The target is rubrerythrin from Frankiaceae.

Target sequence: MDEQDFRAAARDLSRLDHLDVPELEVVYKLERTSGFFYFQLADSLRNEEAAELLRRNGRGEWGHASRMQQALTIKLGCPYEPSADLEGGYPLGPPPPVDAALLAAIARGERAGDADYQRWAGTEPDPNVARLLRINGREDSQHADRVARVSALLDADM

Starting binder: SALELFRKALISLFNFFLSALSDLDDDDDDDDLEDEFLQFVMREMAKAYKEAKKEEDNEEKLILLAFNLYKSLAEKFKEFMKKLEKRRRRRRRR

Predicted complex (target, then binder):
């Protein structure tokens, strides 16, 4: 199981101020991966309310992937269809235990994603592509807030 | 070429709907409806583009194809707006 590919891709993108077509494809793949990860965590929970909040985040990440497909369509000037490799995301290992430390790390990652999206939008000359990036970024912070709600729900179960 | 004009018309339609959606208040509860609509748009654009490539120099067929695409997208957009308004009405009553 090679989580290193996912982490390496995210790290490389975080060093960039601007995304061209190849980088947008990597972001697409990362967003697919994030959705799969949220669904995997949700499936491991017995608390149905917490699981549904994580599934909302998972669906949101696949919505972010759809916006990257939209951005790619605009930049390429023709309809873009992602390959099965991109849609499948990066490999994931077995789900880690869902505890406070994991949820805090996920929330930090989501807020870092917001900052990345806003930075990328700042150098994007196409106003529609820039708007798509900004929406994804703001939604990442909403995802972080929802993860904090999950943490509170799981604490209340104690 | 006629195909190139068709391609530009597709992207113009797509940008039109993106701008129309950007004018709506954005809420996580509405993301699924917007995503459903835009996925429909992307699928229909891809199908139309594949058909257009078969007719690449037939201007009359490409114009008809673009017009039929527009009608389909406009009808789906009306369905989307009805679902969105119904959902927002429920939220206001809460």
């Amino acid at each position: 199981m090679d989580e290193q590919d996912f982490r390496a891709a995210a790290r490389d993108l975080s060093r960039l101020d601007h995304l061209d077509v190849p980088e947008l494809e990597v972001v697409y793949k990362l967003e697919r991966t994030s959705g799969f990860f949220y669904f995997q965590l949700a499936d491991s929970l017995r608390n149905e309310e917490a699981a549904e909040l994580l599934r909302r985040n998972g669906r949101g990440e696949w919505g972010h992937a759809s916006r990257m497909q939209q951005a790619l369509t605009i930049k390429l000037g023709c309809p873009y269809e992602p390959s099965a490799d991109l849609e499948g995301g990066y490999p994931l290992g077995p789900p880690p235990p869902v505890d406070a430390a994991l949820l805090a790390a996920i929330a930090r990652g989501e807020r870092a994603g917001d900052a990345d999206y806003q930075r990328w939008a700042g150098t994007e000359p196409d106003p529609n592509v820039a708007r798509l990036l900004r929406i994804n970024g703001r939604e990442d912070s909403q995802h972080a807030d929802r993860v904090a709600r999950v943490s509170a729900l799981l604490d209340a179960d104690m | 070429s006629a195909l190139e004009l068709f391609r530009k018309a597709l992207i113009s339609l797509f940008n039109f709907f993106l701008s129309a959606l950007s004018d709506l208040d954005d809420d996580d509860d509405d993301d699924d409806l917007e995503d459903e609509f835009l996925q429909f748009v992307m699928r229909e654009m891809a199908k139309a583009y594949k058909e257009a490539k078969k007719e690449e120099d037939n201007e009359e067929k490409l114009i008809l194809l673009a017009f039929n695409l527009y009608k389909s997208l406009a009808e789906k957009f009306k369905e989307f707006m009805k679902k969105l308004e119904k959902r927002r009405r429920r939220r206001r009553r809460r």

Nothing here is measured in a lab: structures and outcomes alike are computer predictions.

## Mutant 1: position 42

We begin in the binder's second helix with Met42 to Val, which scores above the starting design. Both side chains rest against the target's Gln69 and Gln70, but the binder settles differently, bringing its Leu18 onto the target's Ile74 and its Ile11 onto Pro79. A compact side chain may let the helices seat better. This becomes our working design.

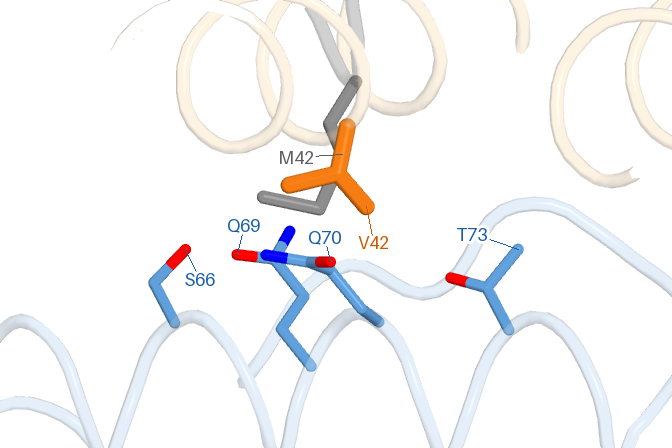
Met42 to Val beside the target's Ser66, Gln69, Gln70 and Thr73, with the old side chain gray, the new one orange and target residues blue. In every panel, a dashed line is a polar contact in that particular model; the text follows the consensus of the predictions, so the two can differ.

## Mutant 2: position 46

One turn along, we change Ala46 to Val, and the predicted effect is positive. Alanine reaches only the target's Glu81, while valine also meets Pro79, plausibly covering more of that nonpolar ring. The binder readjusts: its Ile11 leaves Pro79, and its Asp26 and Asp28 pair with the target's Arg131 and Arg138. We carry Val46 forward.

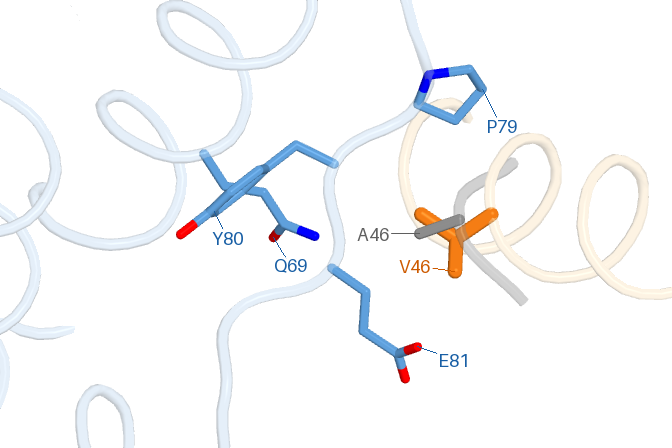
Ala46 to Val with the target's Gln69, Pro79, Tyr80 and Glu81.

## Mutant 3: positions 7, 18 and 45

Arg7 to Lys, Leu18 to Met and Met45 to Gly together score far below the working design. Lysine loses arginine's hydrogen bond to the backbone of the target's Gly77. Residue 18 moves from the target's Ile74 and Asn128 to Arg131 and Leu132 as the binder repositions. Glycine gives up the Pro79 contact and may also loosen the second helix. We can't apportion the blame, and we keep none of them.

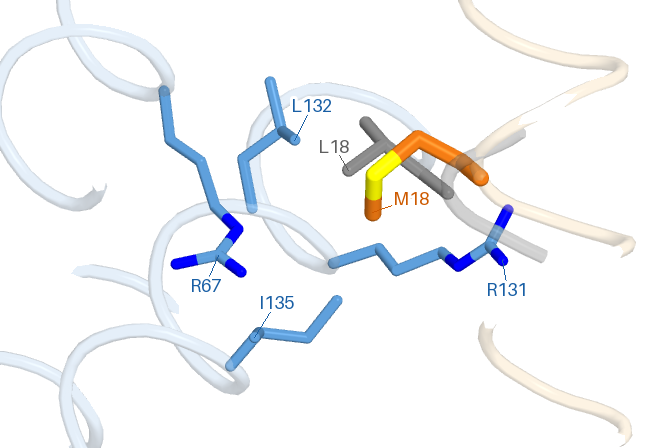
Leu18 to Met, with the old binder laid onto the new pose, near the target's Arg67, Arg131, Leu132 and Ile135.

## Mutant 4: position 26

In the loop between the binder's helices, Asp26 to Glu scores about level with the working design. The longer acid drops the salt bridge to the target's Arg131, but the binder's Asp25 picks it up. Neighboring acids seem able to cover for each other. Asp26 stays.

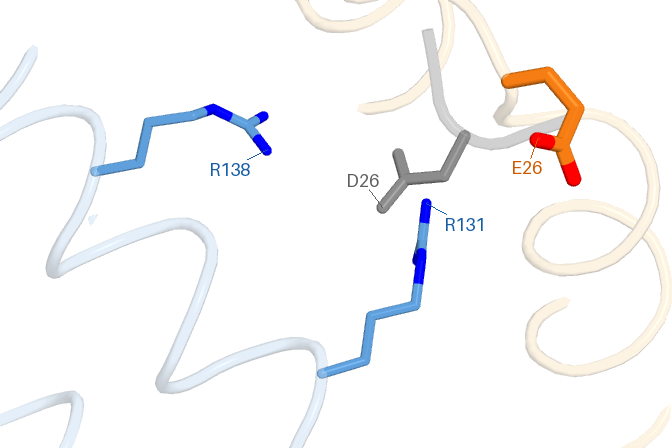
Asp26 to Glu with the target's Arg131 and Arg138.

## Mutant 5: position 38

For Leu38 to Tyr, in the second helix, the predicted effect is strongly negative. Tyrosine keeps leucine's contact with the target's Gln70 and even adds a hydrogen bond to Arg131. Yet the binder's Val46 comes away from Pro79, so perhaps the bulky ring disturbs how this helix lies. We retain leucine.

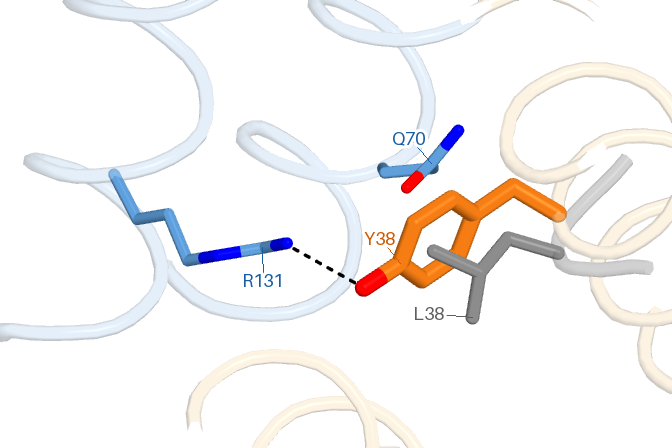
Leu38 to Tyr with the target's Gln70 and Arg131.

## Mutant 6: positions 7, 11 and 42

Now take Arg7 to Leu, Ile11 to Gln and Val42 to Gln. This mutant scores well below the working design. Leu7 still meets the target's Cys78 but cannot hydrogen-bond to Gly77 through its side chain. Ile11 lies against both of those residues, whereas Gln11 only grazes the target. Gln42 keeps valine's contact with Gln69 and adds Gln70. The binder's Phe14 and Leu18 also lose Thr73 and Ile74, respectively. Poorer nonpolar packing is a plausible cause, though no mutation is isolated. We discard all three.

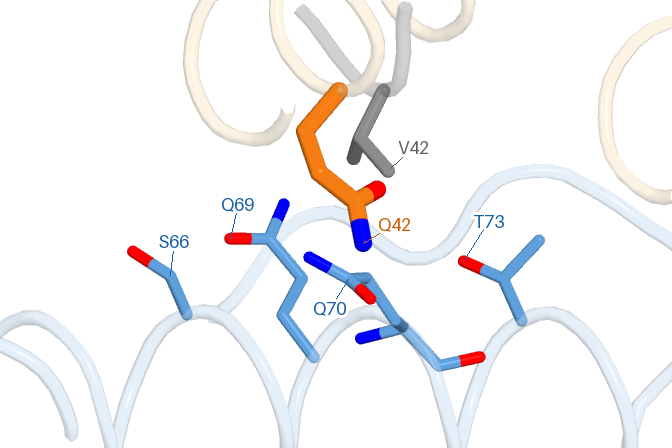
Val42 to Gln with the target's Ser66, Gln69, Gln70 and Thr73.

## Mutant 7: positions 28, 35 and 50

The predicted effect of Asp28 to Glu, Asp35 to Glu and Lys50 to Arg is neutral. All sit in the second helix and preserve charge. Residue 28 still touches the target's Arg138 but loses the salt bridge. Glu35 keeps the bridge to Arg67 and adds hydrogen bonds to Ser66 and Gln70, while Arg50 pairs with Glu81 as lysine does. Gains and losses may cancel, and the working design stands.

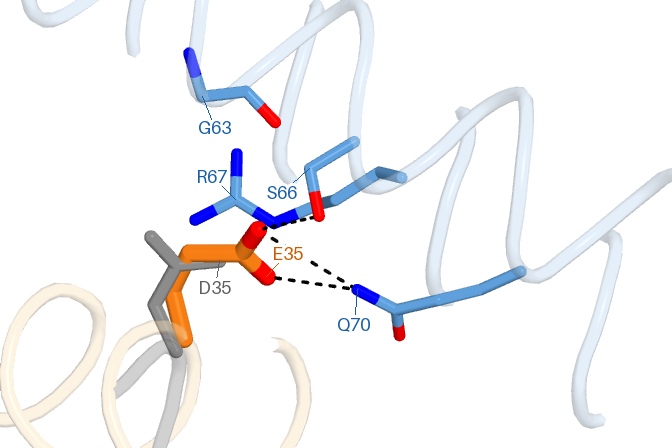
Asp35 to Glu with the target's Gly63, Ser66, Arg67 and Gln70.

## Mutant 8: position 10

In the first helix, Leu10 to Lys scores far below the working design, and the complex can no longer be modelled reliably. Leucine only brushes the target's Pro79, so its contacts don't explain this. It may support the binder's own fold, or a charge may be unwelcome beside this patch. We keep Leu10.

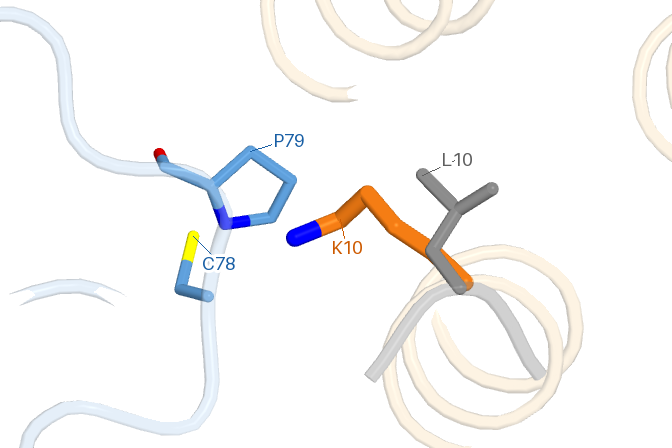
Leu10 to Lys, laid onto the earlier design's pose, near the target's Cys78 and Pro79.

## Mutant 9: position 49

What about Tyr49 to Phe, in the second helix? It scores much the same as the working design. Without the hydroxyl, the ring leaves the target's Cys78 but stays on Pro79, and the binder's Asp26 loses its bridge to Arg131. Neither lost contact appears essential. Tyrosine remains.

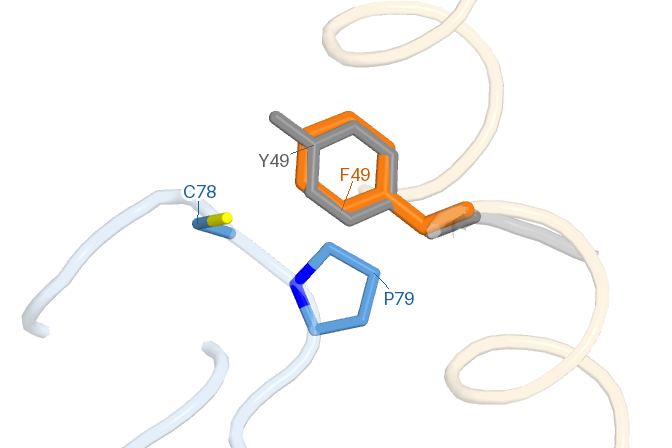
Tyr49 to Phe with the target's Cys78 and Pro79.

## Mutant 10: positions 35, 38 and 45

With Asp35 to Gln, Leu38 to Tyr and Met45 to Glu, the predicted effect is sharply negative. No trustworthy arrangement emerges, so we can't read new contacts. The original residues meet the target's Arg67, Gln70 and Pro79, respectively. Tyr38 is already costly alone, and an acid beside the nonpolar Pro79 may add to the trouble. Nothing is carried forward.

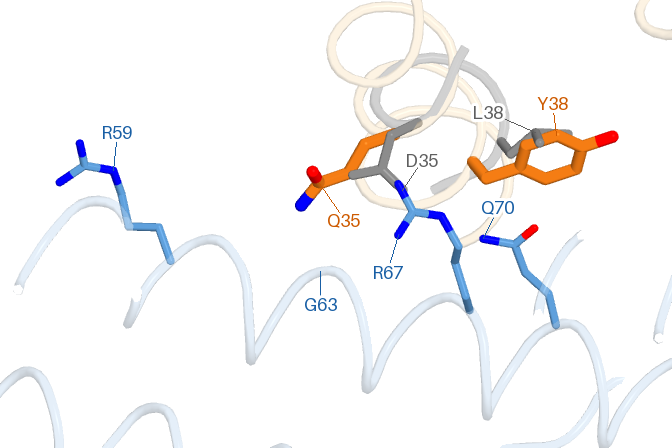
Asp35 to Gln and Leu38 to Tyr, laid onto the earlier design's pose, near the target's Arg59, Gly63, Arg67 and Gln70.

## Mutant 11: positions 15, 35 and 39

Asn15 to Arg, Asp35 to Asn and Gln39 to Glu together score above the working design. In the first helix, residue 15 trades a hydrogen bond with the target's Asn128 for a salt bridge to Asp126, and reaches Ile74 too. In the second, Asn35 gives up the bridge to Arg67 but still lies against it, and hydrogen-bonds to Gln70 and the backbone of Gly63. That makes chemical sense, since an amide can donate hydrogen bonds and a carboxylate cannot. Residue 39 stays against Ser66. The credit is shared, and all three enter the working design.

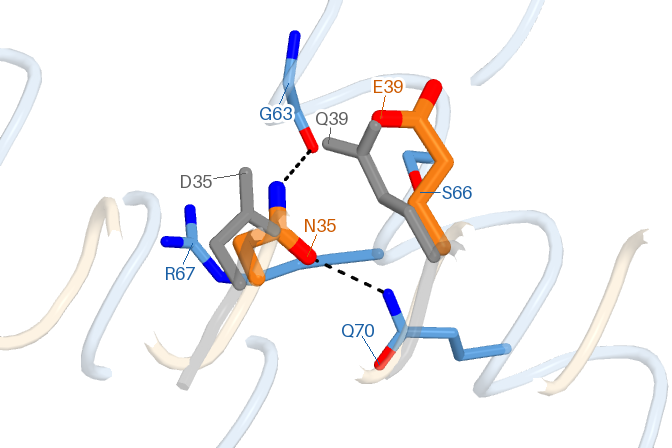
Asp35 to Asn and Gln39 to Glu with the target's Gly63, Ser66, Arg67 and Gln70.

## Mutant 12: positions 14, 22 and 32

For Phe14 to Leu, Ser22 to Ala and Asp32 to Glu, the predicted effect is negligible. In the first helix, Leu14 loses the target's Gln70 but holds Thr73 and Ile74, and Ala22 meets Arg131 just as serine does. In the second, Glu32 makes only glancing contact where aspartate has none that lasts. The binder's Ile11 gains Thr73, perhaps compensating for the missing ring. We adopt none of these.

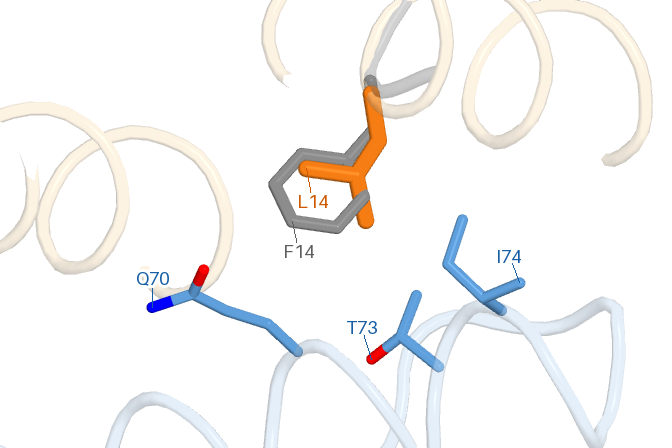
Phe14 to Leu with the target's Gln70, Thr73 and Ile74.

## Mutant 13: position 7

On its own, Arg7 to Lys scores on a par with the working design. The hydrogen bond to the target's Gly77 goes, while contact with Cys78 remains. That bond looks dispensable, which points suspicion in mutant 3 toward positions 18 and 45, although the background differs. Arg7 stays.

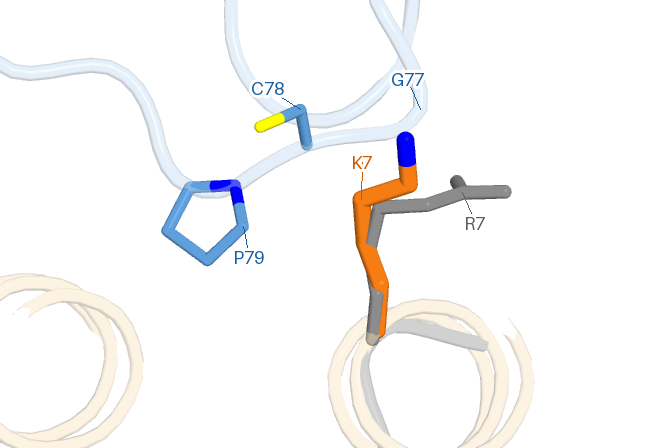
Arg7 to Lys with the target's Gly77, Cys78 and Pro79.

## Mutant 14: position 49

Tyr49 to His has essentially no predicted effect. Like phenylalanine, histidine keeps the target's Pro79 and loses Cys78. The binder's Arg7 lets go of Gly77 and Cys78, while its Ile11 gains Thr73 and its Arg15 bonds to Asn128. A ring against the proline may be enough here. We stay with tyrosine.

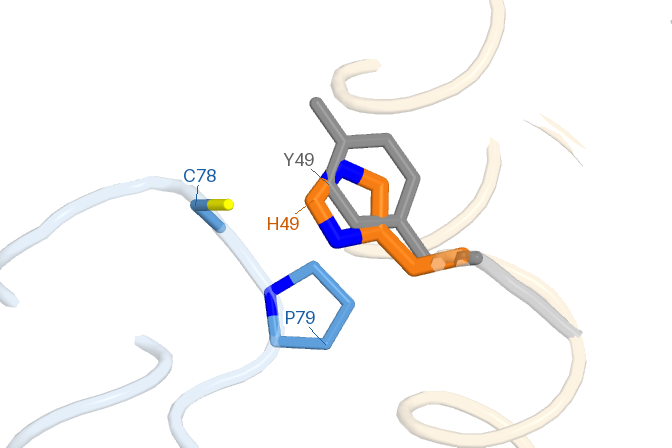
Tyr49 to His with the target's Cys78 and Pro79.

## Mutant 15: positions 18, 34 and 45

Leu18 to Phe, Glu34 to Arg and Met45 to Ala score far below the working design. Residue 18 leaves the target's Ile74 and Asn128 for Arg67 and Leu132. Reversing the charge at 34, in the second helix, switches its partner from Arg131 to Glu139, and Ala45 scarcely reaches Pro79. The binder moves, and its Phe14 and Arg15 lose Ile74 too. As in mutant 3, positions 18 and 45 change together, so we can't separate their effects. The working design is unchanged.

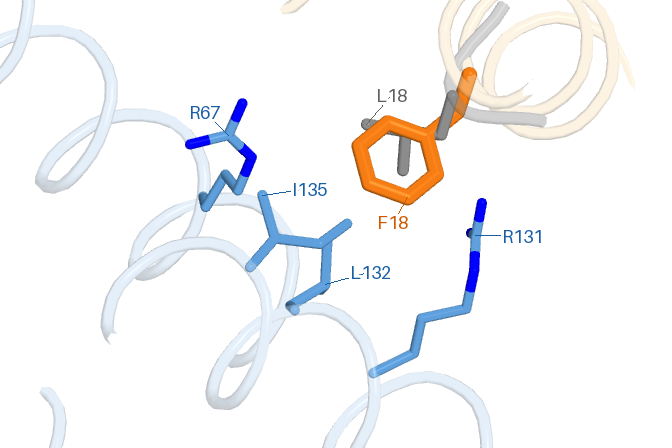
Leu18 to Phe, with the old binder laid onto the new pose, near the target's Arg67, Arg131, Leu132 and Ile135.

## What the target wants

The best design is mutant 11, which scores far above the start and has a confidently predicted interface. It carries Asn15 to Arg, Asp35 to Asn, Gln39 to Glu, Met42 to Val and Ala46 to Val.

Final binder: SALELFRKALISLFRFFLSALSDLDDDDDDDDLENEFLEFVVREMVKAYKEAKKEEDNEEKLILLAFNLYKSLAEKFKEFMKKLEKRRRRRRRR

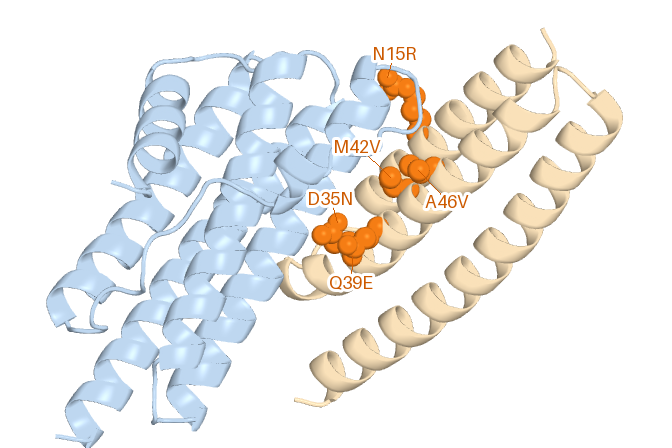
The whole final complex, with the target pale blue, the binder pale orange and side chains that differ from the start as orange spheres.

The predictions favor nonpolar side chains along the target's stretch from Gln69 to Pro79. The binder's first helix supplies Ile11, Phe14 and Leu18, and its second supplies Leu38, Val42, Met45, Val46 and Tyr49. Valine at 42 and at 46 has the clearest support, since each helps as a single mutation. Position 49 accepts all three rings tried, and 14 appears to tolerate leucine.

Around that patch, they favor complementary polar groups: the binder's Arg15 toward the target's Asp126, Asn35 toward Gly63 and Gln70, and Glu39 by Ser66, supported only as a set. Binder acids at 25, 28, 31 and 34 face the target's Arg131 and Arg138, while Lys50 meets Glu81. The charge-preserving swaps tried alone, at 7 and 26, change little.

Finally, the predictions argue against lysine at binder position 10 and tyrosine at 38. Less directly, because these come only in combinations, they discourage glutamine at 11 or 42, arginine at 34, and replacing Leu18 or Met45.